Researcher: A helical glutamate, set beside a patch of leucine and phenylalanine, marks this site on the flagellar FliJ protein of Acidithiobacillus thiooxidans. The binder is an antibody Fv.

The target sequence is: MAYLLSGDPHLERYFQAYRSTAEALAEAKSRRVRFEEARKIKKARLMARAEAELQLGAVQKQERYAYSHAEYQELVDFLEQAVKEETRLYWELECLRAEFEAWRSLQASQRYEKQAYGVPPTGDSSPSPAPSTTKRAKADLLL

The starting design is: VH: QVQLQHSGGGLEQPGGSLRISCAASGFNLKNYDMSWVRQAPGKGLQWVSTIESQYGPTHYADSVRGRFTVSRDTSKNMVYLQMNSLRVEDTALYYCVKSQRGRWFWGQGTLVTVSS VL: DIQMTQSPATLSVSPGETVTLSCRASQSVLIFLAWYRHKAGQAPMILVSGAMRRASGAPARFSGSGYGTEFTLTITSLQSEDFAVYYCLQYDDSLYTFGQGTKVEVK

Predicted structure:
């Protein structure tokens, strides 16, 4: 919300992408949880069927029937895909965060170069400047 | 190539019996649930019965329970549907169906006609 | 037996349109819902399984969604081969119940 009022098109696009990805991640986590619960429900249904139809009284035999059933395996496959999608979105969000940090570092380096050459820093209220941890081609040229 | 070849369809009288068969090729029948599905003239698809790959439990639609028996011979890679006490409403094109994790393969079907 | 109810019964549309078909189960079938397209004289073609997984070989214009008792199939940009009858199928507990079908026909 606050960044929609900033007027900086780059920051606005960045935070729109960040929020969109965060919303997608929340949905992916919800789907993963849903499939985890569905897997438990399916196991219980298959165990009940094993008892009623196959006369398997022992829990261990009921579990063998349930775990090896094709419908249970299909849920496991869906859960795998849900975990992969959640993980992909998690790392996409981390990449967006890393891109912002790189942009912030570049802005601080540009302010530092302007101060070093006697030019006042721009009025950039974004990330705090810090001593550069990377060398600059302009700094090398002064040598 | 997966193929499901049907046989045994034909004409029967109400109260009669008929056995239809499905020969599977390109896959091992014992690893898959196999089902029978039918379509009466001018009607939609109706599931009839299933035999599970694991332990072999059988399931039937209410309309055929007690009259039809699904079975398989894994050594011959064959699925059978024994239809007893046939009724006019059993008239349909019968399909043998293989299931593989949501991908289902259908045979061409065999026609069963029950009329007096 | 679980009952499957499809709506609408018939849908008259033009090629290129986007349509949504609905399927309701009488009790939860979790994800175990498939969609089929059935053209006269051909075997039914699977489009979606697991409520939302597009089947191998199914065109990308088909997408499924839903969980539990409510399911939809969306067809974007209808093609000439899409004028057919569509069935939902529940396959929870190996009982397999088809809906009654939705006929999609040219306007």
């Amino acid at each position: 919300m606050a960044y929609l009022l900033s007027g900086d098109p780059h920051l606005e696009r960045y935070f729109q992408a960040y929020r969109s990805t965060a919303e997608a991640l929340a949905e992916a986590k919800s789907r993963r949880v849903r499939f985890e619960e569905a897997r438990k429900i399916k196991k219980a249904r298959l165990m009940a069927r094993a008892e009623a139809e196959l006369q398997l009284g022992a829990v261990q035999k009921q579990e063998r029937y349930a775990y090896s059933h094709a419908e249970y395996q299909e849920l496991v496959d869906f859960l795998e895909q849900a975990v992969k999608e959640e993980t992909r979105l998690y790392w996409e969000l981390e990449c967006l965060r890393a891109e912002f940090e790189a942009w912030r570092s570049l802005q601080a380096s540009q302010r530092y170069e302007k101060q070093a050459y006697g030019v006042p820093p721009t009025g950039d209220s974004s990330p705090s400047p810090a001593p550069s941890t990377t060398k600059r081609a302009k700094a090398d040229l002064l040598l | 190539q997966v193929q499901l070849q049907h046989s045994g369809g034909g004409l029967e009288q109400p109260g009669g019996s008929l056995r239809i068969s499905c020969a599977a090729s390109g896959f091992n029948l014992k690893n898959y649930d196999m089902s029978w599905v039918r379509q009466a003239p001018g009607k939609g698809l109706q599931w009839v019965s299933t035999i599970e790959s694991q332990y072999g439990p059988t399931h039937y639609a209410d309309s055929v329970r007690g009259r039809f028996t699904v079975s398989r011979d894994t050594s011959k890679n064959m699925v059978y549907l024994q239809m007893n006490s046939l009724r006019v409403e059993d008239t349909a094109l019968y399909y043998c169906v293989k299931s593989q994790r949501g991908r289902w393969f259908w045979g061409q079907g065999t026609l069963v006609t029950v009329s007096s | 037996d679980i009952q499957m109810t499809q709506s609408p019964a018939t849908l008259s549309v033009s090629p290129g349109e986007t349509v949504t078909l609905s399927c309701r189960a009488s009790q939860s079938v979790l994800i175990f819902l498939a969609w089929y397209r059935h053209k006269a004289g051909q075997a039914p073609m699977i489009l979606v399984s697991g409520a939302m997984r597009r089947a191998s070989g199914a065109p990308a214009r088909f997408s499924g969604s839903g969980y539990g008792t409510e399911f939809t199939l969306t067809i974007t940009s209808l093609q000439s081969e899409d004028f057919a009858v569509y069935y939902c199928l529940q396959y929870d507990d190996s009982l397999y119940t088809f809906g009654q079908g939705t006929k999609v026909e040219v306007k």

Modeller: All structures and binding effects here are computed predictions, not laboratory measurements. Numbering is sequential along each chain; binder residues carry VH or VL, and the others belong to the target. That glutamate is Glu74, and the patch is Phe35, Leu75 and Phe78.

Researcher: Is complex formation favoured or disfavoured by VH Gln54→His?

Modeller: Neither; predicted formation is about the same. This CDR-H2 glutamine only grazes Tyr65 and Ser68, and histidine makes no lasting contact, so there seems little to lose. The starting design remains the running best.

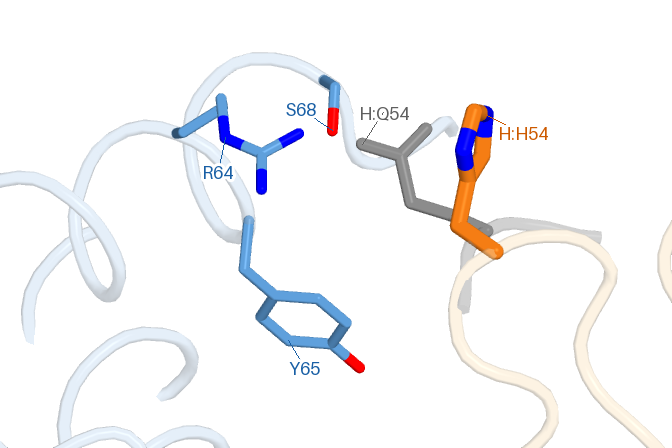
VH Gln54→His is shown near Arg64, Tyr65 and Ser68, with the old side chain gray, the new one orange and target residues blue. Dashes in these pictures mark polar contacts in a single prediction; the description keeps to bonds found in a majority of the models.

Researcher: What is the expected outcome of VL Ser28→His + VL Ser49→His?

Modeller: Probably unchanged binding. In CDR-L1, VL His28 turns a faint contact with Arg45 into a backbone hydrogen bond. In the framework, VL His49 hydrogen-bonds to Glu74 and rests against Phe78, both of which serine only skims. VL Met52 also reaches target Arg31. The added contacts bring no evident benefit, and neither mutation is kept.

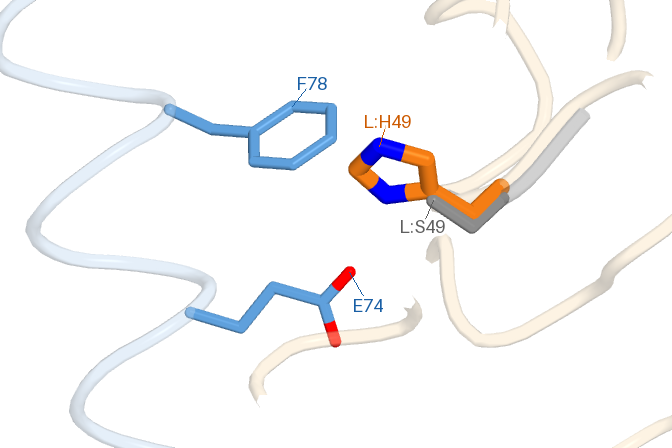
VL Ser49→His is shown with target Glu74 and Phe78.

Researcher: Is VH Arg101→Ala + VL Gly50→Leu likely to gain or lose affinity?

Modeller: Likely neither; predicted affinity holds. The CDR-H3 arginine only brushes Gln73, Glu74 and Asp77, while alanine sits against Glu74. In CDR-L2, leucine firms up glycine's marginal contact with Glu74 and Phe78. VL Ser49 gains a hydrogen bond to Glu74, but VL Asp93 loses its salt bridge to Lys42. Gains and losses may cancel, and the running best stands.

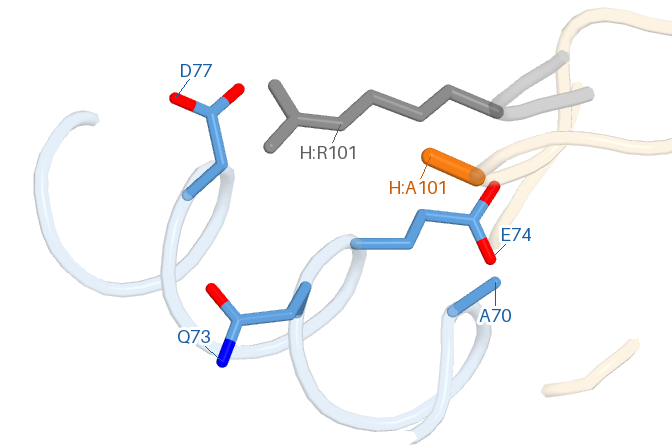
VH Arg101→Ala is shown with target Ala70, Gln73, Glu74 and Asp77.

Researcher: Does VL Ile31→Tyr + VL Ser49→Asn favour or disfavour the complex?

Modeller: Neither, as modelled. The CDR-L1 isoleucine covers Phe35, Leu75 and Phe78, whereas the larger tyrosine lies along Arg34, Phe35 and Ala38. The framework asparagine hydrogen-bonds to Glu74, which serine hardly reaches. This looks like one set of contacts traded for another, and the pair is dropped.

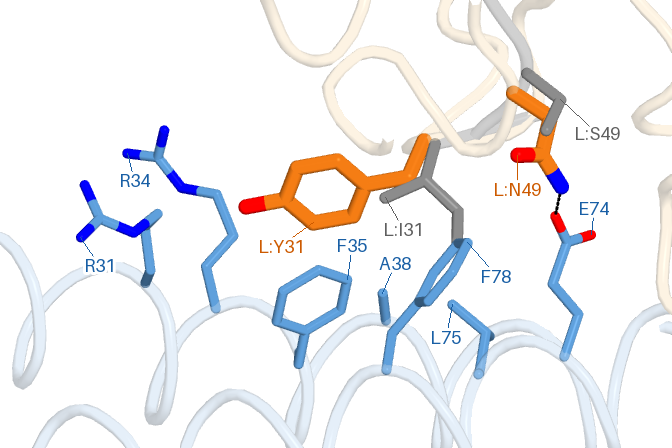
VL Ile31→Tyr + VL Ser49→Asn is shown with target residues including Arg34, Phe35, Ala38, Glu74 and Phe78.

Researcher: What outcome is expected from VH Asp33→His + VL Phe32→Tyr?

Modeller: Improved binding is predicted. In CDR-L1, phenylalanine lies against Lys42, Glu71, Glu74 and Leu75. Tyrosine keeps all but Glu74 and adds a hydrogen bond to the Glu71 backbone, plausibly through its hydroxyl. In CDR-H1, aspartate has no stable contact and histidine just grazes His69. VH Arg101 also settles against Gln73.

The new hydrogen bond may help, as may removing a negative charge near an acidic helix, but the two mutations cannot be credited separately. Both enter the running best.

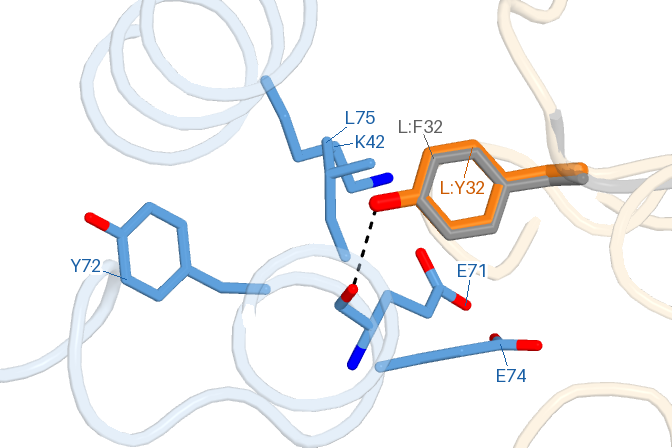
VL Phe32→Tyr is shown with target Lys42, Glu71, Tyr72, Glu74 and Leu75.

Researcher: Would VL Asp93→Asn + VL Tyr96→Pro gain or lose affinity?

Modeller: Affinity is expected to hold. Both sit in CDR-L3. Asparagine keeps the backbone hydrogen bond to Arg49 and gives up the Lys42 salt bridge, but it also removes a negative charge beside Glu71, which may compensate. Proline loses only the tyrosine's glancing contact with Glu71. Neither is carried forward.

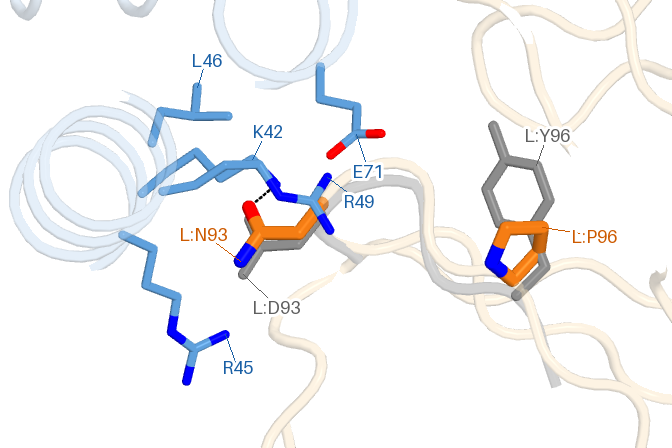
VL Asp93→Asn + VL Tyr96→Pro is shown with target Lys42, Arg45, Leu46, Arg49 and Glu71.

Researcher: Is complex formation favoured or disfavoured by VH Gln100→Trp?

Modeller: Favoured, in the prediction. This CDR-H3 glutamine has no settled partner, while tryptophan lies against Ala70, whose small side chain can leave room for a broad ring. Around Glu74, VH Gly102 gains a backbone hydrogen bond, VL Arg53 gains a salt bridge, and VL Tyr32 shifts its packing there from Leu75. Tryptophan may therefore help both directly and by seating the neighbouring loops. It joins the running best.

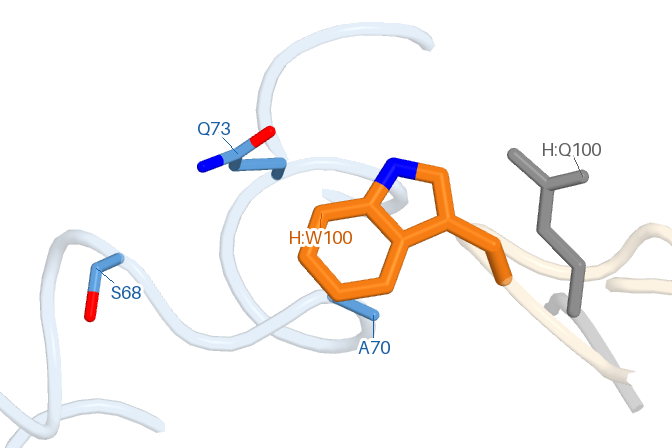
VH Gln100→Trp is shown with target Ser68, Ala70 and Gln73.

Researcher: What is the expected outcome of VH Arg101→Lys?

Modeller: Probably unchanged binding. In the running best, this arginine now lies along Ala70, Gln73 and Glu74 and forms a salt bridge with Asp77. Lysine does the same, as suits another long, positive side chain. Packing against Glu74 is gained by VL Arg53 and lost by VL Tyr32. Arginine stays.

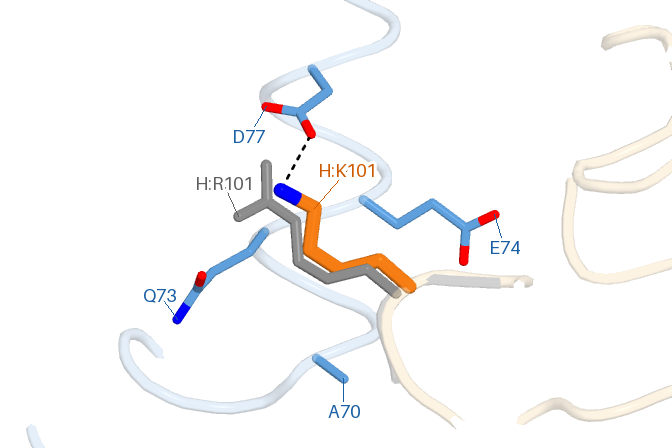
VH Arg101→Lys is shown with target Ala70, Gln73, Glu74 and Asp77.

Researcher: Is VH Pro57→Leu + VH Arg101→Lys likely to gain or lose affinity?

Modeller: Likely neither, by the computation. In CDR-H2, proline touches Leu54, and leucine extends to Arg49 and Glu53 as well. Lysine again preserves the arginine's contacts. Other binder residues add packing at Tyr65 and Arg49, while VL Tyr32 leaves Glu74. A wider footprint here apparently adds little, so the variant is set aside.

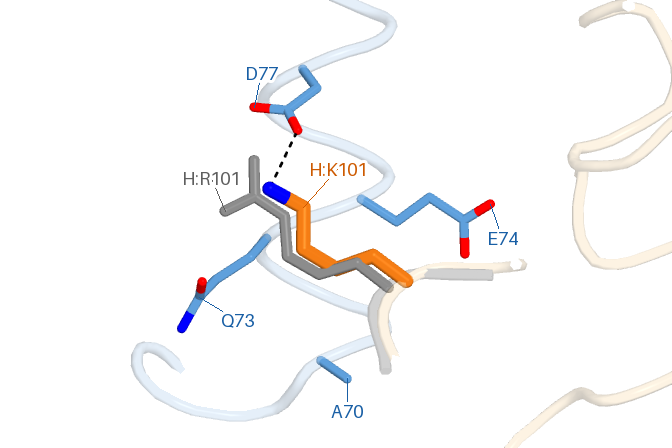
VH Arg101→Lys, one mutation of the pair, is shown with target Ala70, Gln73, Glu74 and Asp77.

Researcher: Does VL Tyr96→Asp favour or disfavour the complex?

Modeller: It is predicted to disfavour it. This CDR-L3 tyrosine now hydrogen-bonds to Glu71, and aspartate holds no contact. New hydrogen bonds from VH His59 to Arg49 and VL Ser94 to Glu71 do not rescue it. Since the proline variant also lacks the tyrosine yet holds level, repulsion from Glu71 is a plausible cause, though that comparison involves another mutation and an earlier background. Tyrosine stays.

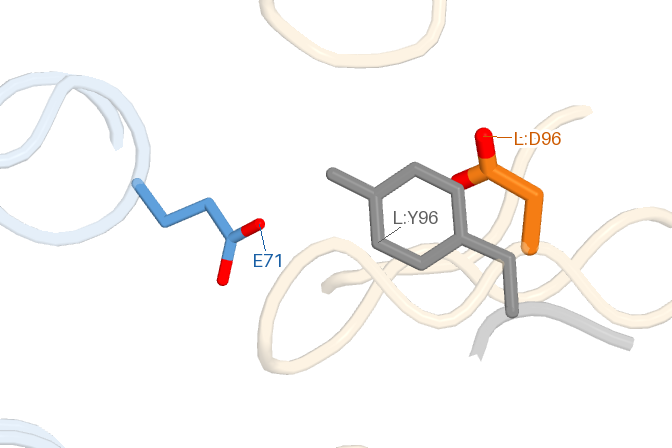
VL Tyr96→Asp is shown with target Glu71.

Researcher: What should be expected of VH Ser53→Ala + VH Arg101→Lys?

Modeller: Predicted binding is about the same. Neither serine nor alanine at this CDR-H2 position engages the target, and lysine once more stands in for arginine. VH His59 and VL Ser94 gain hydrogen bonds to Arg49 and Glu71 respectively, without evident effect. The running best is unchanged.

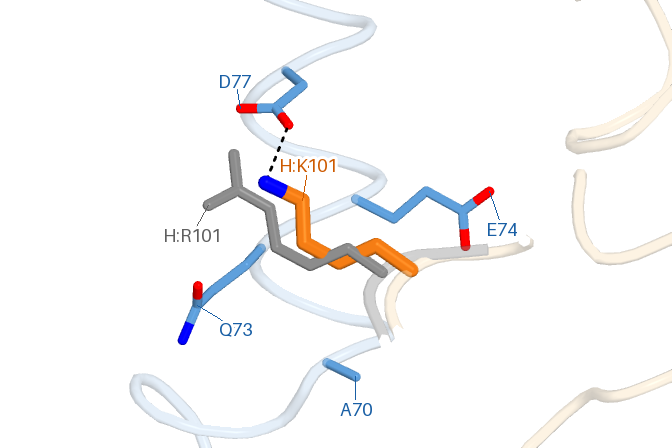
VH Arg101→Lys is drawn beside target Ala70, Gln73, Glu74 and Asp77.

Researcher: Would VH Arg101→Met + VL Tyr91→Asn gain or lose affinity?

Modeller: It is predicted to lose a great deal. Methionine touches only Glu74 and has no charge to pair with Asp77. In CDR-L3, VL Tyr91 both presses against Glu74 and hydrogen-bonds to it, whereas the shorter asparagine merely brushes Glu71. VL Tyr32 and VL Arg53 also lose their packing and salt bridge with Glu74.

The network around that glutamate seems to unravel, but neither mutation is isolated. The earlier alanine at VH position 101 cannot settle the blame, because the arginine is hardly engaged in that background. Both are dropped.

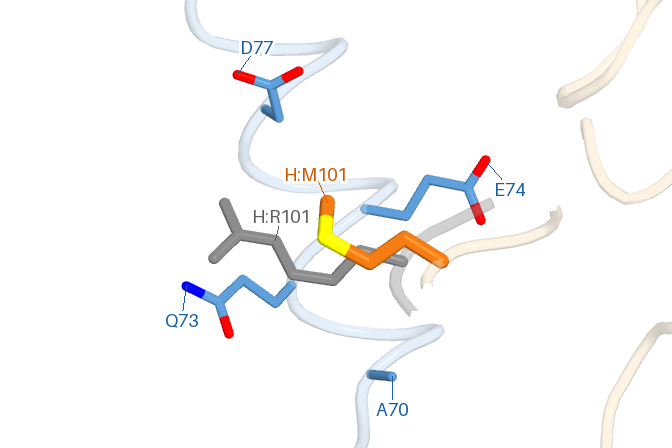
VH Arg101→Met is shown with target Ala70, Gln73, Glu74 and Asp77.

Researcher: Is complex formation favoured or disfavoured by VL Ile31→Phe?

Modeller: Disfavoured, as modelled. Phenylalanine keeps isoleucine's contacts with Phe35, Leu75 and Phe78 and adds Glu74. Despite some gains elsewhere, VL Leu30 loses Lys42, VL Met52 loses Phe78 and VL Tyr32 loses Glu74. The ring may crowd its neighbours by staying in the patch, whereas the tyrosine in the earlier paired variant lies toward Arg34 and Ala38. It is not kept.

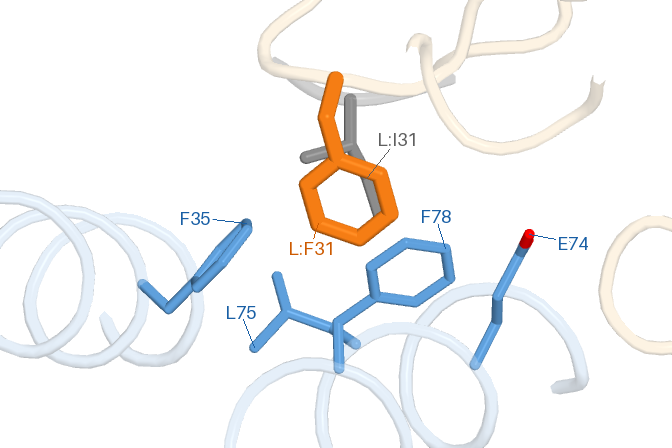
VL Ile31→Phe is shown with target Phe35, Glu74, Leu75 and Phe78.

Researcher: What is the expected outcome of VL Ile31→Val?

Modeller: Diminished binding is predicted. Valine, one carbon smaller, retains Phe35 but no longer reaches Leu75 or Phe78. VL Leu30, VL Met52 and VL Tyr32 lose the same contacts as with phenylalanine. Valine probably underfills the patch, and isoleucine stays.

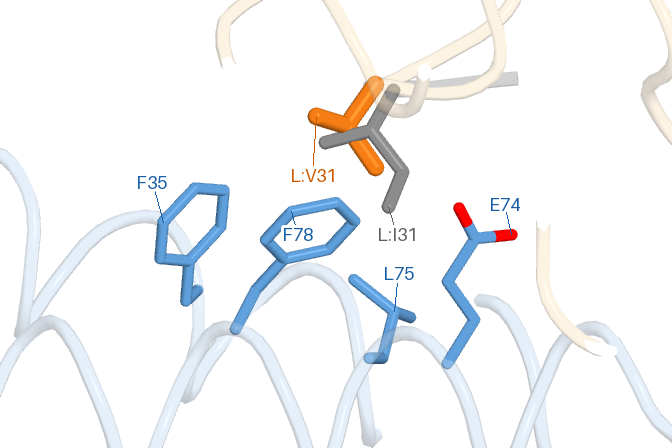
VL Ile31→Val is shown with target Phe35, Glu74, Leu75 and Phe78.

Researcher: Which design is best overall?

Modeller: The one carrying VH Asp33→His + VH Gln100→Trp + VL Phe32→Tyr. Its predicted binding is far better than the starting design's, and its interface is modelled with confidence.

Its sequence is: VH: QVQLQHSGGGLEQPGGSLRISCAASGFNLKNYHMSWVRQAPGKGLQWVSTIESQYGPTHYADSVRGRFTVSRDTSKNMVYLQMNSLRVEDTALYYCVKSWRGRWFWGQGTLVTVSS VL: DIQMTQSPATLSVSPGETVTLSCRASQSVLIYLAWYRHKAGQAPMILVSGAMRRASGAPARFSGSGYGTEFTLTITSLQSEDFAVYYCLQYDDSLYTFGQGTKVEVK

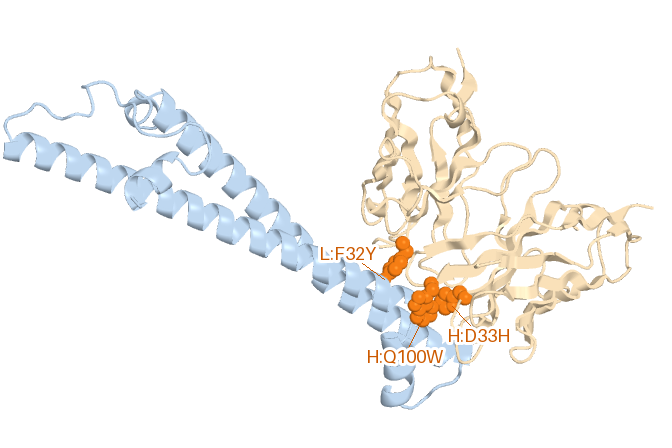
The whole final complex is shown with the target pale blue, the binder pale orange and side chains that differ from the start as orange spheres.

Researcher: What does this target want from a binder?

Modeller: The predictions favour surrounding its acidic helix with aromatic rings, hydrogen-bond donors and positive charges. Glu74 is held by VL Tyr91, VL Arg53 and the VH Gly102 backbone. Glu71 takes hydrogen bonds from VL Tyr96 and VL Tyr32, although the latter's benefit is seen only together with VH His33. Tryptophan suits VH position 100 over Ala70, and either arginine or lysine at VH position 101 pairs with Asp77.

The hydrophobic patch favours a close fit from VL Ile31, flanked by VL Met52. The binder's acidic residues find partners at the basic positions, VH Glu52 with Arg49 and VL Asp92 with Lys42 and Arg45, though no variant tests those two.

The predictions argue against aspartate at VL position 96, valine or phenylalanine at VL position 31, and giving up VL Tyr91 and VH Arg101 together. Extra contacts alone, such as those around Arg49, do not reliably improve modelled binding.